# Shaping a nanobody against a Clostridium WYL domain protein

The starting design is a nanobody that meets its target, a WYL domain-containing protein from Clostridium, with all three of its binding loops, or CDRs. Every structure and binding effect described here is a computational prediction rather than a measurement.

Target sequence: MNKEFVQAVHEKKLILLKFHSNEKGIITRTCVPFDFGPSKIYKDGQNRYHFYDLDSPSNNHNLSILPTQIINIEVLSKSFEPSDFVTWSKINWFLKRDWGKYS

Starting nanobody: QVQLVESGGGLVQAGGSLRLSCGASGTTSPIPWMGWYRQASGKQRELVASIVLVDYIYYADSVKGRFTISRDNAKNTVYLQMNSLKPEDTAVYYCKASLPRPEGDLDYWGQGTQVTVSS

Predicted starting complex, target first:
């Protein structure tokens, strides 16, 4: 598992993600990193890194990519609060973390 | 159900200013992503400005330096201060809220408020 991703999840830091987009080639996005595991969208059982894409100008902010699509993850100094991001009540993380009541 | 209500639109002369407001109801949780779109007659709806989480802000190039987005999290309200208005800014302005979910975003739209900029 990517060390920078895990660090950013535990420290509640934003990240700068450089990756191979299937549609757009190599792009860079500022993201909230939030889990690593199977996707509820793709339903193929493959582990993906899950991000909330803060740079997306469209309706699709959920970004789930395969490990092979990651070029680089840079942990940023800017933090996020789980209370500002987690808007759902049933929380079931694959990657364990201490986010208080959002764990 | 989140409900969005825009206000503050109207008729204004070129060079003038307007302040749009969008209040969200139907939730007690902060809304992570809120933004403003606009749709001019005969054109596609375009993103004008957005604010995500506390202070991550985007502006379309056409409005940078003239428009300012801000929010009041206590009221779940987002504002768009529009200065130095041009006739090209004439459109229906829509508020949008987006709530992240593991299965994809839940999106909500307001009904829109007309902004008309006369030359």
């Amino acid at each position: 598992m990517n060390k920078e991703f895990v660090q950013a999840v535990h420290e509640k830091k934003l990240i700068l993600l450089k990756f191979h987009s299937n549609e757009k080639g190599i792009i860079t996005r500022t993201c909230v990193p939030f889990d690593f595991g199977p996707s509820k969208i793709y339903k193929d059982g493959q582990n993906r890194y899950h991000f909330y894409d803060l740079d997306s100008p469209s309706n699709n902010h959920n970004l789930s990519i395969l490990p092979t699509q990651i070029i680089n993850i840079e942990v940023l100094s800017k933090s996020f609060e789980p209370s500002d991001f987690v808007t759902w009540s049933k929380i079931n993380w694959f990657l364990k973390r201490d986010w208080g009541k959002y764990s | 159900q989140v409900q969005l209500v825009e206000s503050g639109g109207g008729l204004v002369q070129a060079g003038g200013s307007l302040r749009l407001s969008c209040g969200a109801s139907g939730t007690t949780s902060p809304i992570p992503w809120m933004g403003w779109y606009r749709q001019a007659s005969g054109k596609q709806r375009e993103l004008v400005a957005s604010i995500v989480l506390v202070d991550y802000i985007y502006y379309a190039d056409s409005v940078k330096g003239r428009f300012t987005i801000s929010r009041d999290n206590a009221k779940n309200t987002v504002y768009l201060q529009m200065n130095s208005l041009k006739p090209e800014d004439t459109a229906v302005y829509y508020c949008k809220a987006s709530l992240p979910r593991p299965e994809g975003d839940l999106d909500y739209w307001g009904q829109g408020t007309q902004v008309t900029v006369s030359s």

Residues are numbered sequentially along each chain, without an antibody numbering scheme.

In CDR1, P32 rests on the target's F85 and T87, and W33 on its H61. In CDR2, V52, L53 and Y56 gather around target L54, while the binder's D55 forms a salt bridge with target K78. CDR3 spans two stretches of the target, N59 to N62 and F85 to W88.

Each variant is built on the best design so far, called the template, and compared with it.

## 1. P32N

The binder's P32 lays its ring against target F85 and T87. Introduced into the template, P32N produces a large loss in predicted binding.

No reliable pose emerges, so there are no new contacts to inspect. Proline offers a nonpolar surface and a constrained backbone, and the polar, more flexible asparagine may lose both advantages. P32 stays.

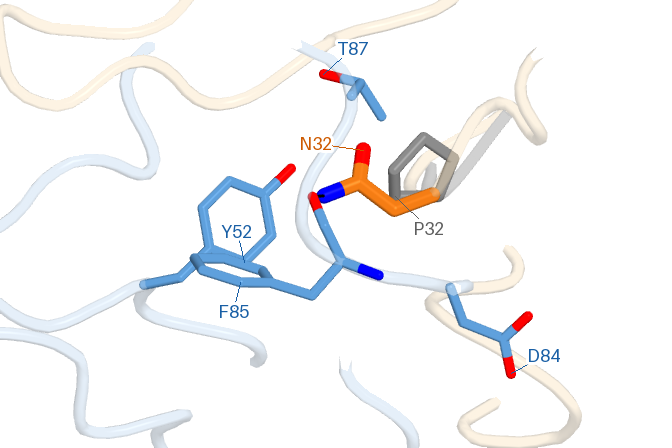
P32N near target Y52, D84, F85 and T87, with the old side chain gray, the new one orange and target residues blue. In every panel, a dashed line is a polar contact in that particular model; only those that persist from model to model count as bonds in the text.

## 2. G104Y

G104, in CDR3, only grazes target N62. The predicted effect of a tyrosine here is favorable for binding, and G104Y joins the template.

Y104 makes hardly more contact than glycine did. Its neighbor E103, however, now lies against target S39 and hydrogen-bonds to it and to the backbone of target K40. Replacing a flexible glycine may help indirectly, by settling the loop into a useful shape.

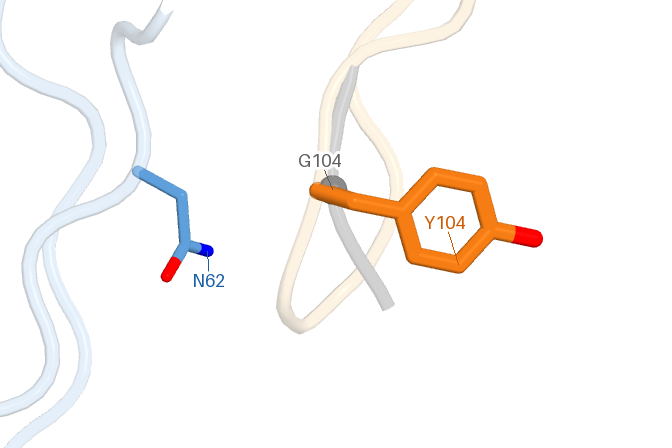
G104Y beside target N62.

## 3. S98G

S98, also in CDR3, brushes target Y52 and H61. There is reason to expect that S98G makes binding weaker.

The glycine holds no lasting contact with the target. So little is lost that contacts alone hardly explain the result, though extra backbone freedom could loosen the loop. The template keeps serine.

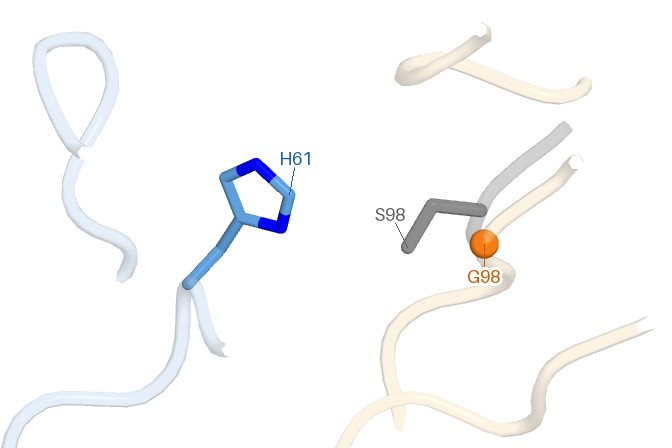
S98G beside target H61.

## 4. K96M

At the base of CDR3, K96 hydrogen-bonds to target N59. With methionine in its place, predicted binding drops sharply.

M96 still lies against N59 but has no amino group to donate a hydrogen bond. The binder's D107 picks up a bond to that asparagine, apparently without compensating. Lysine's polar tip probably matters, and K96 is retained.

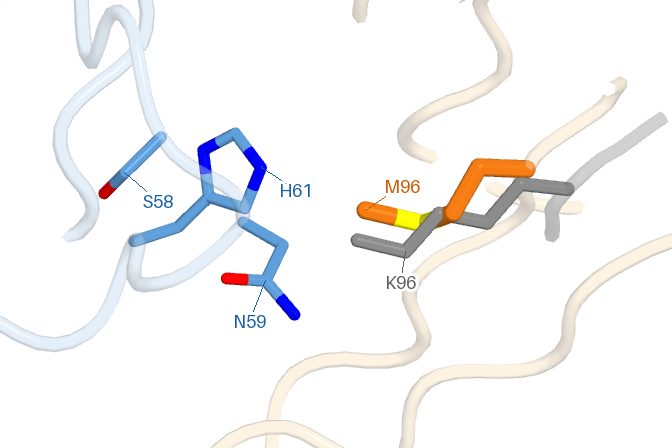
K96M near target S58, N59 and H61.

## 5. L99P

L99 in CDR3 leans on target T87. Placed in the template, L99P produces a large computed loss in binding.

The variant has no dependable pose. Proline removes a backbone NH and restricts the chain's angles, which could distort this stretch of the loop as well as cost the leucine contact. L99 stays.

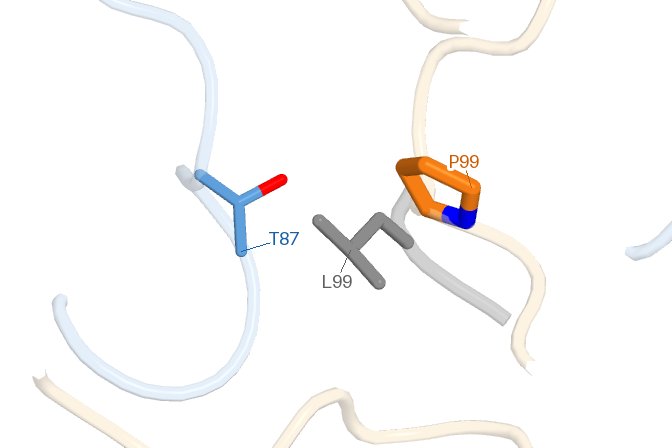
L99P beside target T87.

## 6. L53W/D55S

In CDR2, L53 sits against target L54 and D84, and D55 pairs with target K78. The modelled effect of L53W/D55S is strongly unfavorable.

W53 touches target D84 and bonds to its backbone but leaves L54, while S55 scarcely reaches target K78. The binder's Y56 also loses contacts with target T30 and D55. Either the added bulk or the missing charge could be responsible, and neither mutation is kept.

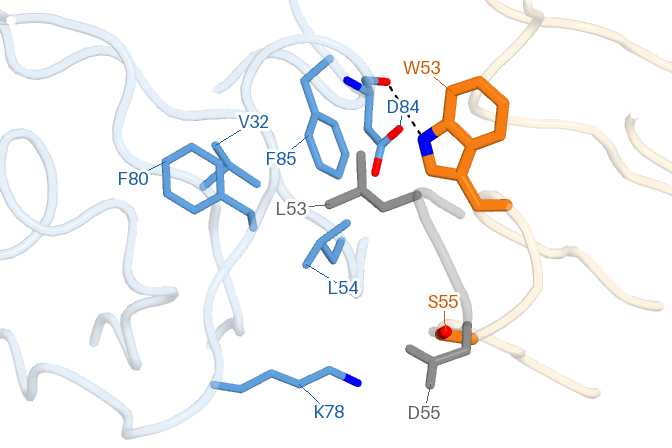
L53W/D55S among target V32, L54, K78, F80, D84 and F85.

## 7. P100T/D105E

In CDR3, P100 rests on target Y52 and F85 and bonds through its backbone to T87, while D105 hydrogen-bonds to target H61. P100T/D105E is expected to make binding stronger, and both mutations enter the template alongside G104Y.

T100 preserves proline's contacts, reaches target W88 and adds hydrogen bonds to target T87 and the F85 backbone. E105 keeps hold of target H61 and, one carbon longer, also bonds to target Y52. Threonine's mix of methyl and hydroxyl groups and glutamate's reach both look useful, but their contributions cannot be separated.

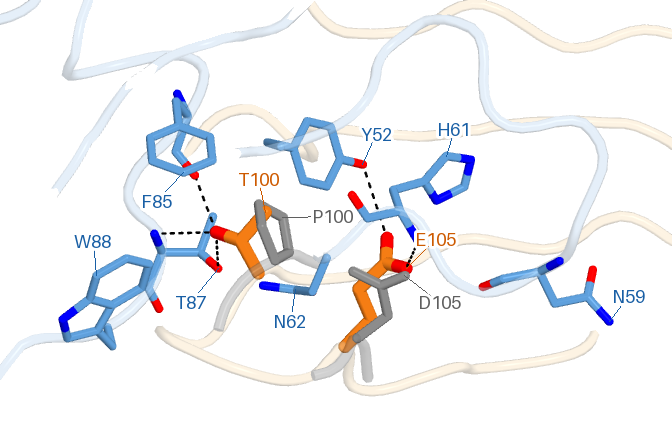
P100T/D105E among target Y52, H61, F85, T87 and W88.

## 8. W33Y/R101Q

W33 in CDR1 lies against target H61 and hydrogen-bonds to it. R101 in CDR3 bonds to target T87 and N62 and rests on W88. Given W33Y/R101Q, predicted binding drops.

Y33 touches target P57, S58 and H61, with its hydrogen bond now going to the P57 backbone. Q101 keeps only the backbone bond to target N62. The lost arginine contacts are a possible cause, though this pair cannot establish that. The template is unchanged.

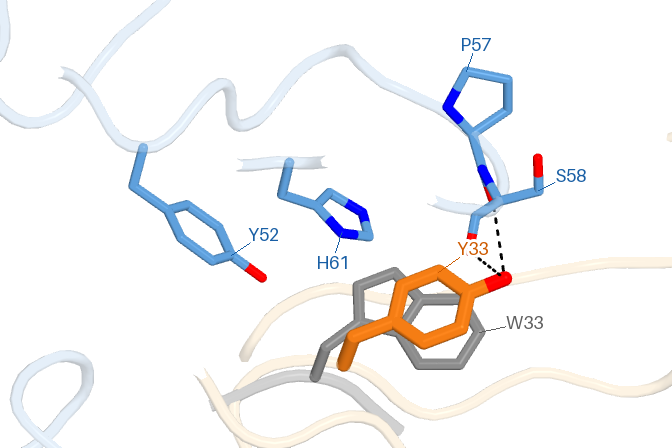
W33Y near target Y52, P57, S58 and H61.

## 9. P30R

P30 in CDR1 skims target S83, D84 and T87. Introducing P30R produces no net change in predicted binding.

R30 forms a salt bridge with target D84, and other CDR1 residues gain contacts. Meanwhile, the binder's L53 leaves target L54, and T100 leaves target F85. The gains and losses may cancel, and salt bridges at an interface's edge often add little because water competes for the charges. P30 stays.

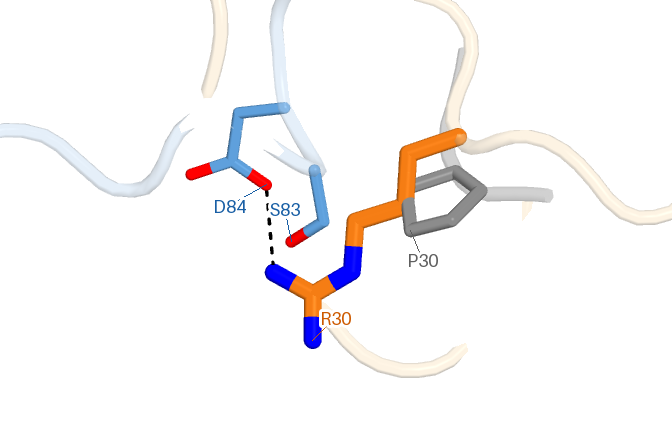
P30R beside target S83 and D84.

## 10. P30R/R101Q

This variant changes both the binder's P30, lightly touching target S83, D84 and T87, and its R101, engaged with target N62, T87 and W88. The computed effect is neutral for binding, and the template stands.

R30 again pairs with target D84, and Q101 again retains only its backbone bond to target N62. Since P30R alone is also neutral, the arginine side chain at 101 appears dispensable in this setting.

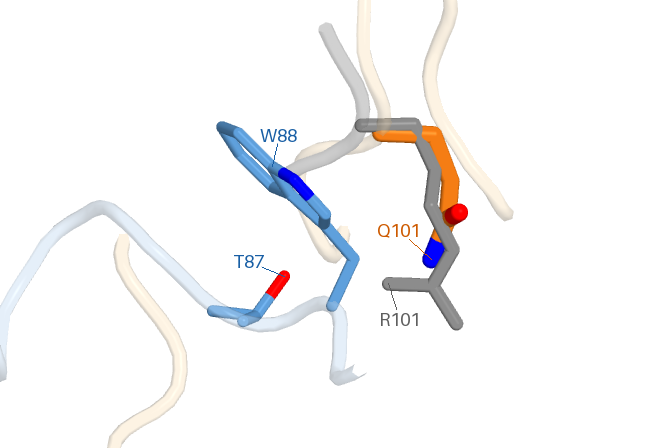
R101Q beside target T87 and W88.

## 11. K96H/E105A

In CDR3, K96 bonds to target N59, and E105 to target Y52 and H61. There is reason to expect that K96H/E105A makes binding much weaker.

Both positions lose their hydrogen bonds: H96 merely grazes target N59, and A105 target N62. The shorter side chains probably cannot sustain this polar network, although each one's share of the loss is unknown. Neither is carried forward.

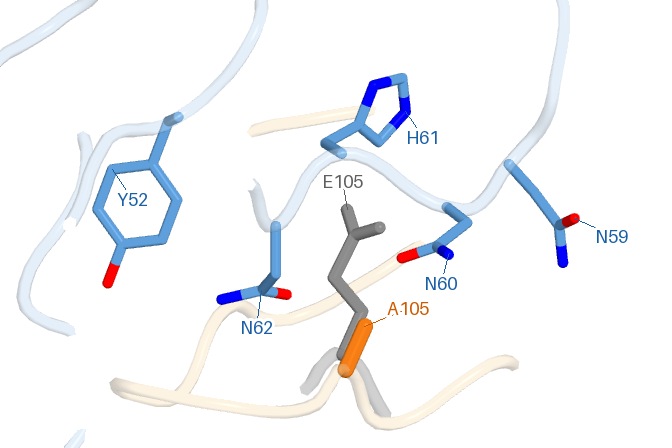
E105A near target Y52, N59, N60, H61 and N62.

## 12. L53V

In the current template, CDR2's L53 contacts target L54, D84 and F85. With L53V, modelled binding falls steeply.

V53 reaches only D84 of the three, and the binder's T100 loses its hold on target F85 and a bond to the T87 backbone. With its neighbors unchanged, the shorter valine may seat CDR2 differently and disturb CDR3. Leucine stays.

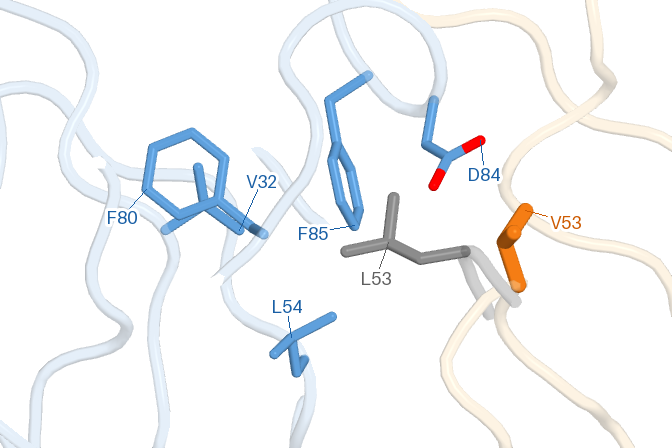
L53V among target V32, L54, F80, D84 and F85.

## 13. D55G/E105D

The binder's D55 pairs with target K78, and its E105 links target Y52 and H61. Introduced together, D55G/E105D produce a large predicted loss in binding.

G55 makes no stable contact. D105 bonds to target H61 and N62 but no longer reaches Y52, and the binder's L53 slips off target L54 and F85. A looser CDR2, a lost salt bridge and a shorter acid could each contribute. Both mutations are dropped.

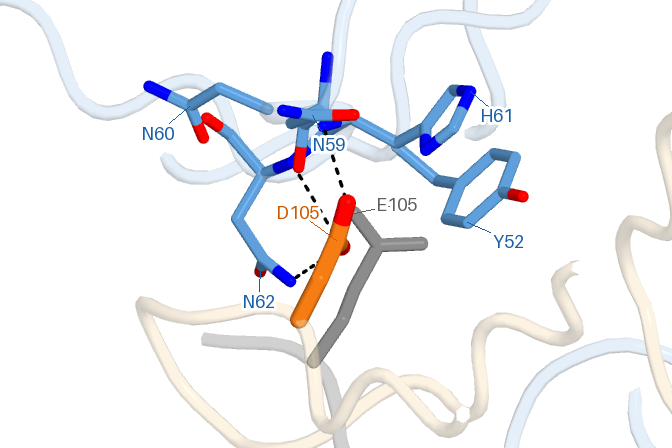
E105D near target Y52, N59, N60, H61 and N62.

## 14. L53V/Y56I

In CDR2, L53 touches target L54, D84 and F85, while Y56 lies across target L14, L54 and K78. The predicted effect of L53V/Y56I is neutral, so the template remains as it is.

V53 now reaches target F85 as well as D84, and I56 rests on target L54. Y56I thus offsets the cost of L53V alone, perhaps because a smaller neighbor lets valine settle closer. The binder's D55 loses its salt bridge to target K78, suggesting that this pairing is not always needed.

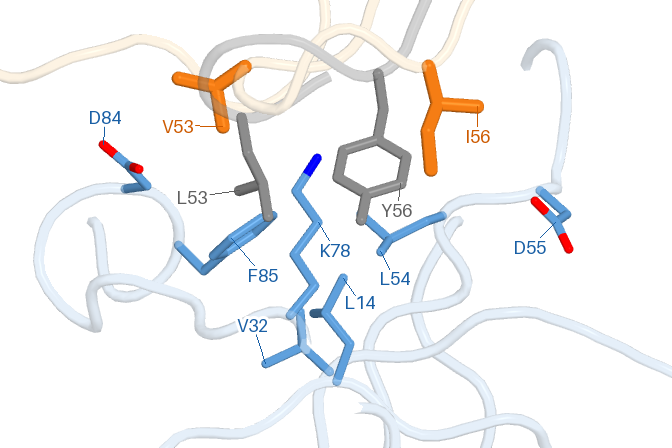
L53V/Y56I among target L14, L54, K78, D84 and F85.

## 15. W33Y

The binder's W33, which touches and hydrogen-bonds to target H61, now changes alone. W33Y is expected to make binding neither stronger nor weaker.

Y33 stays against H61 without the hydrogen bond, so an aromatic ring seems sufficient. The loss in variant 8 therefore appears to involve R101Q, possibly only in combination with W33Y. The template keeps tryptophan.

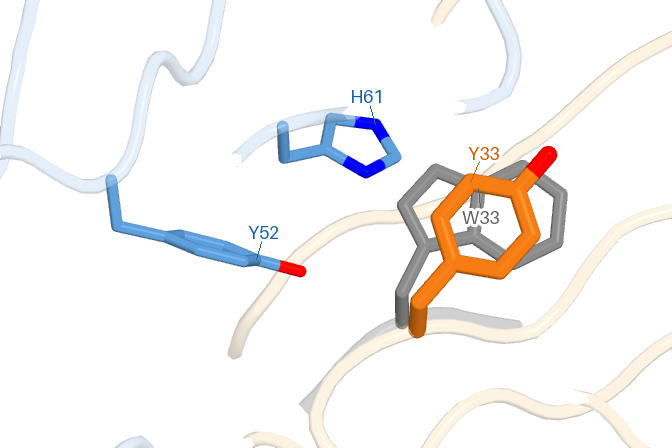
W33Y beside target Y52 and H61.

## 16. V52T

V52 in CDR2 nestles against target L54. Given V52T, predicted binding drops a long way.

No trustworthy pose is available to explain why. Threonine has nearly valine's shape but swaps a methyl for a hydroxyl, and burying that polar group against a leucine is plausibly costly. V52 is retained.

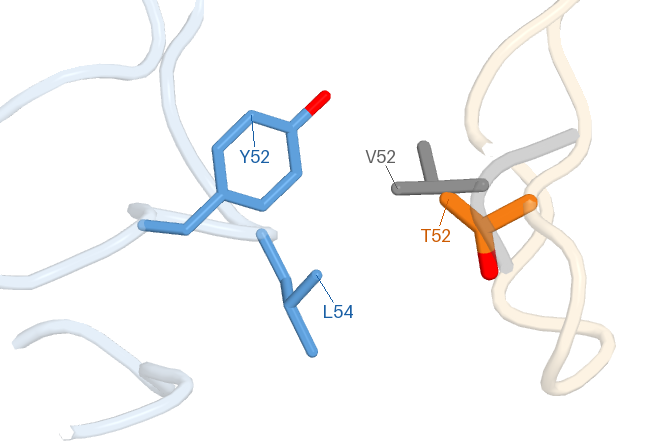
V52T laid onto the earlier design's pose, near target Y52 and L54.

## 17. L99E/R101N

In CDR3, L99 rests on target T87, and R101 engages target N62, T87 and W88. Introduced into the template, L99E/R101N produces a large loss in computed binding.

The variant finds no convincing pose. Swapping a nonpolar side chain for an acid while removing a positive charge may disrupt an already acidic loop, but neither mutation can be singled out. Neither is kept.

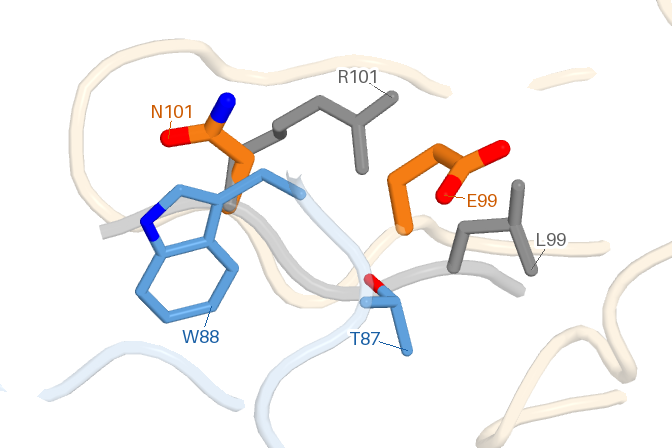
L99E/R101N beside target T87 and W88.

## What this target wants from a binder

The best design is variant 7, carrying P100T/G104Y/D105E. It is predicted to bind far better than the starting nanobody, with a confidently modelled interface.

Final nanobody: QVQLVESGGGLVQAGGSLRLSCGASGTTSPIPWMGWYRQASGKQRELVASIVLVDYIYYADSVKGRFTISRDNAKNTVYLQMNSLKPEDTAVYYCKASLTRPEYELDYWGQGTQVTVSS

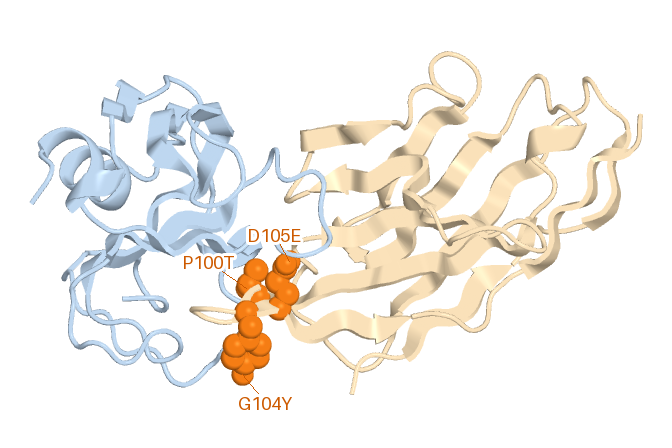
The final complex, with the target pale blue, the binder pale orange and side chains that differ from the start as orange spheres.

The predictions favor a CDR3 whose polar groups reach their partners: lysine at 96 for target N59, glutamate at 105 for target Y52 and H61, and threonine at 100 for target F85, T87 and W88. The last two are supported as a pair. Tyrosine is favored over glycine at 104, apparently by helping E103 meet target S39 and K40.

They also favor nonpolar contacts from the binder's P32, V52, L53 and L99 around target L54, F85 and T87, and keeping an aromatic residue at 33 against target H61. Binder positions 53 and 56 are best chosen together, since valine at 53 is tolerated with isoleucine at 56 but not with tyrosine.

On the binder, the predictions argue against polar replacements at 32 or 52, methionine at 96, glycine at 98 and proline at 99. Replacing D55 or R101, or shortening E105, calls for caution, though that evidence comes only from paired mutations. An extra salt bridge to target D84 brings no predicted gain, so a new contact is best judged together with what shifts around it.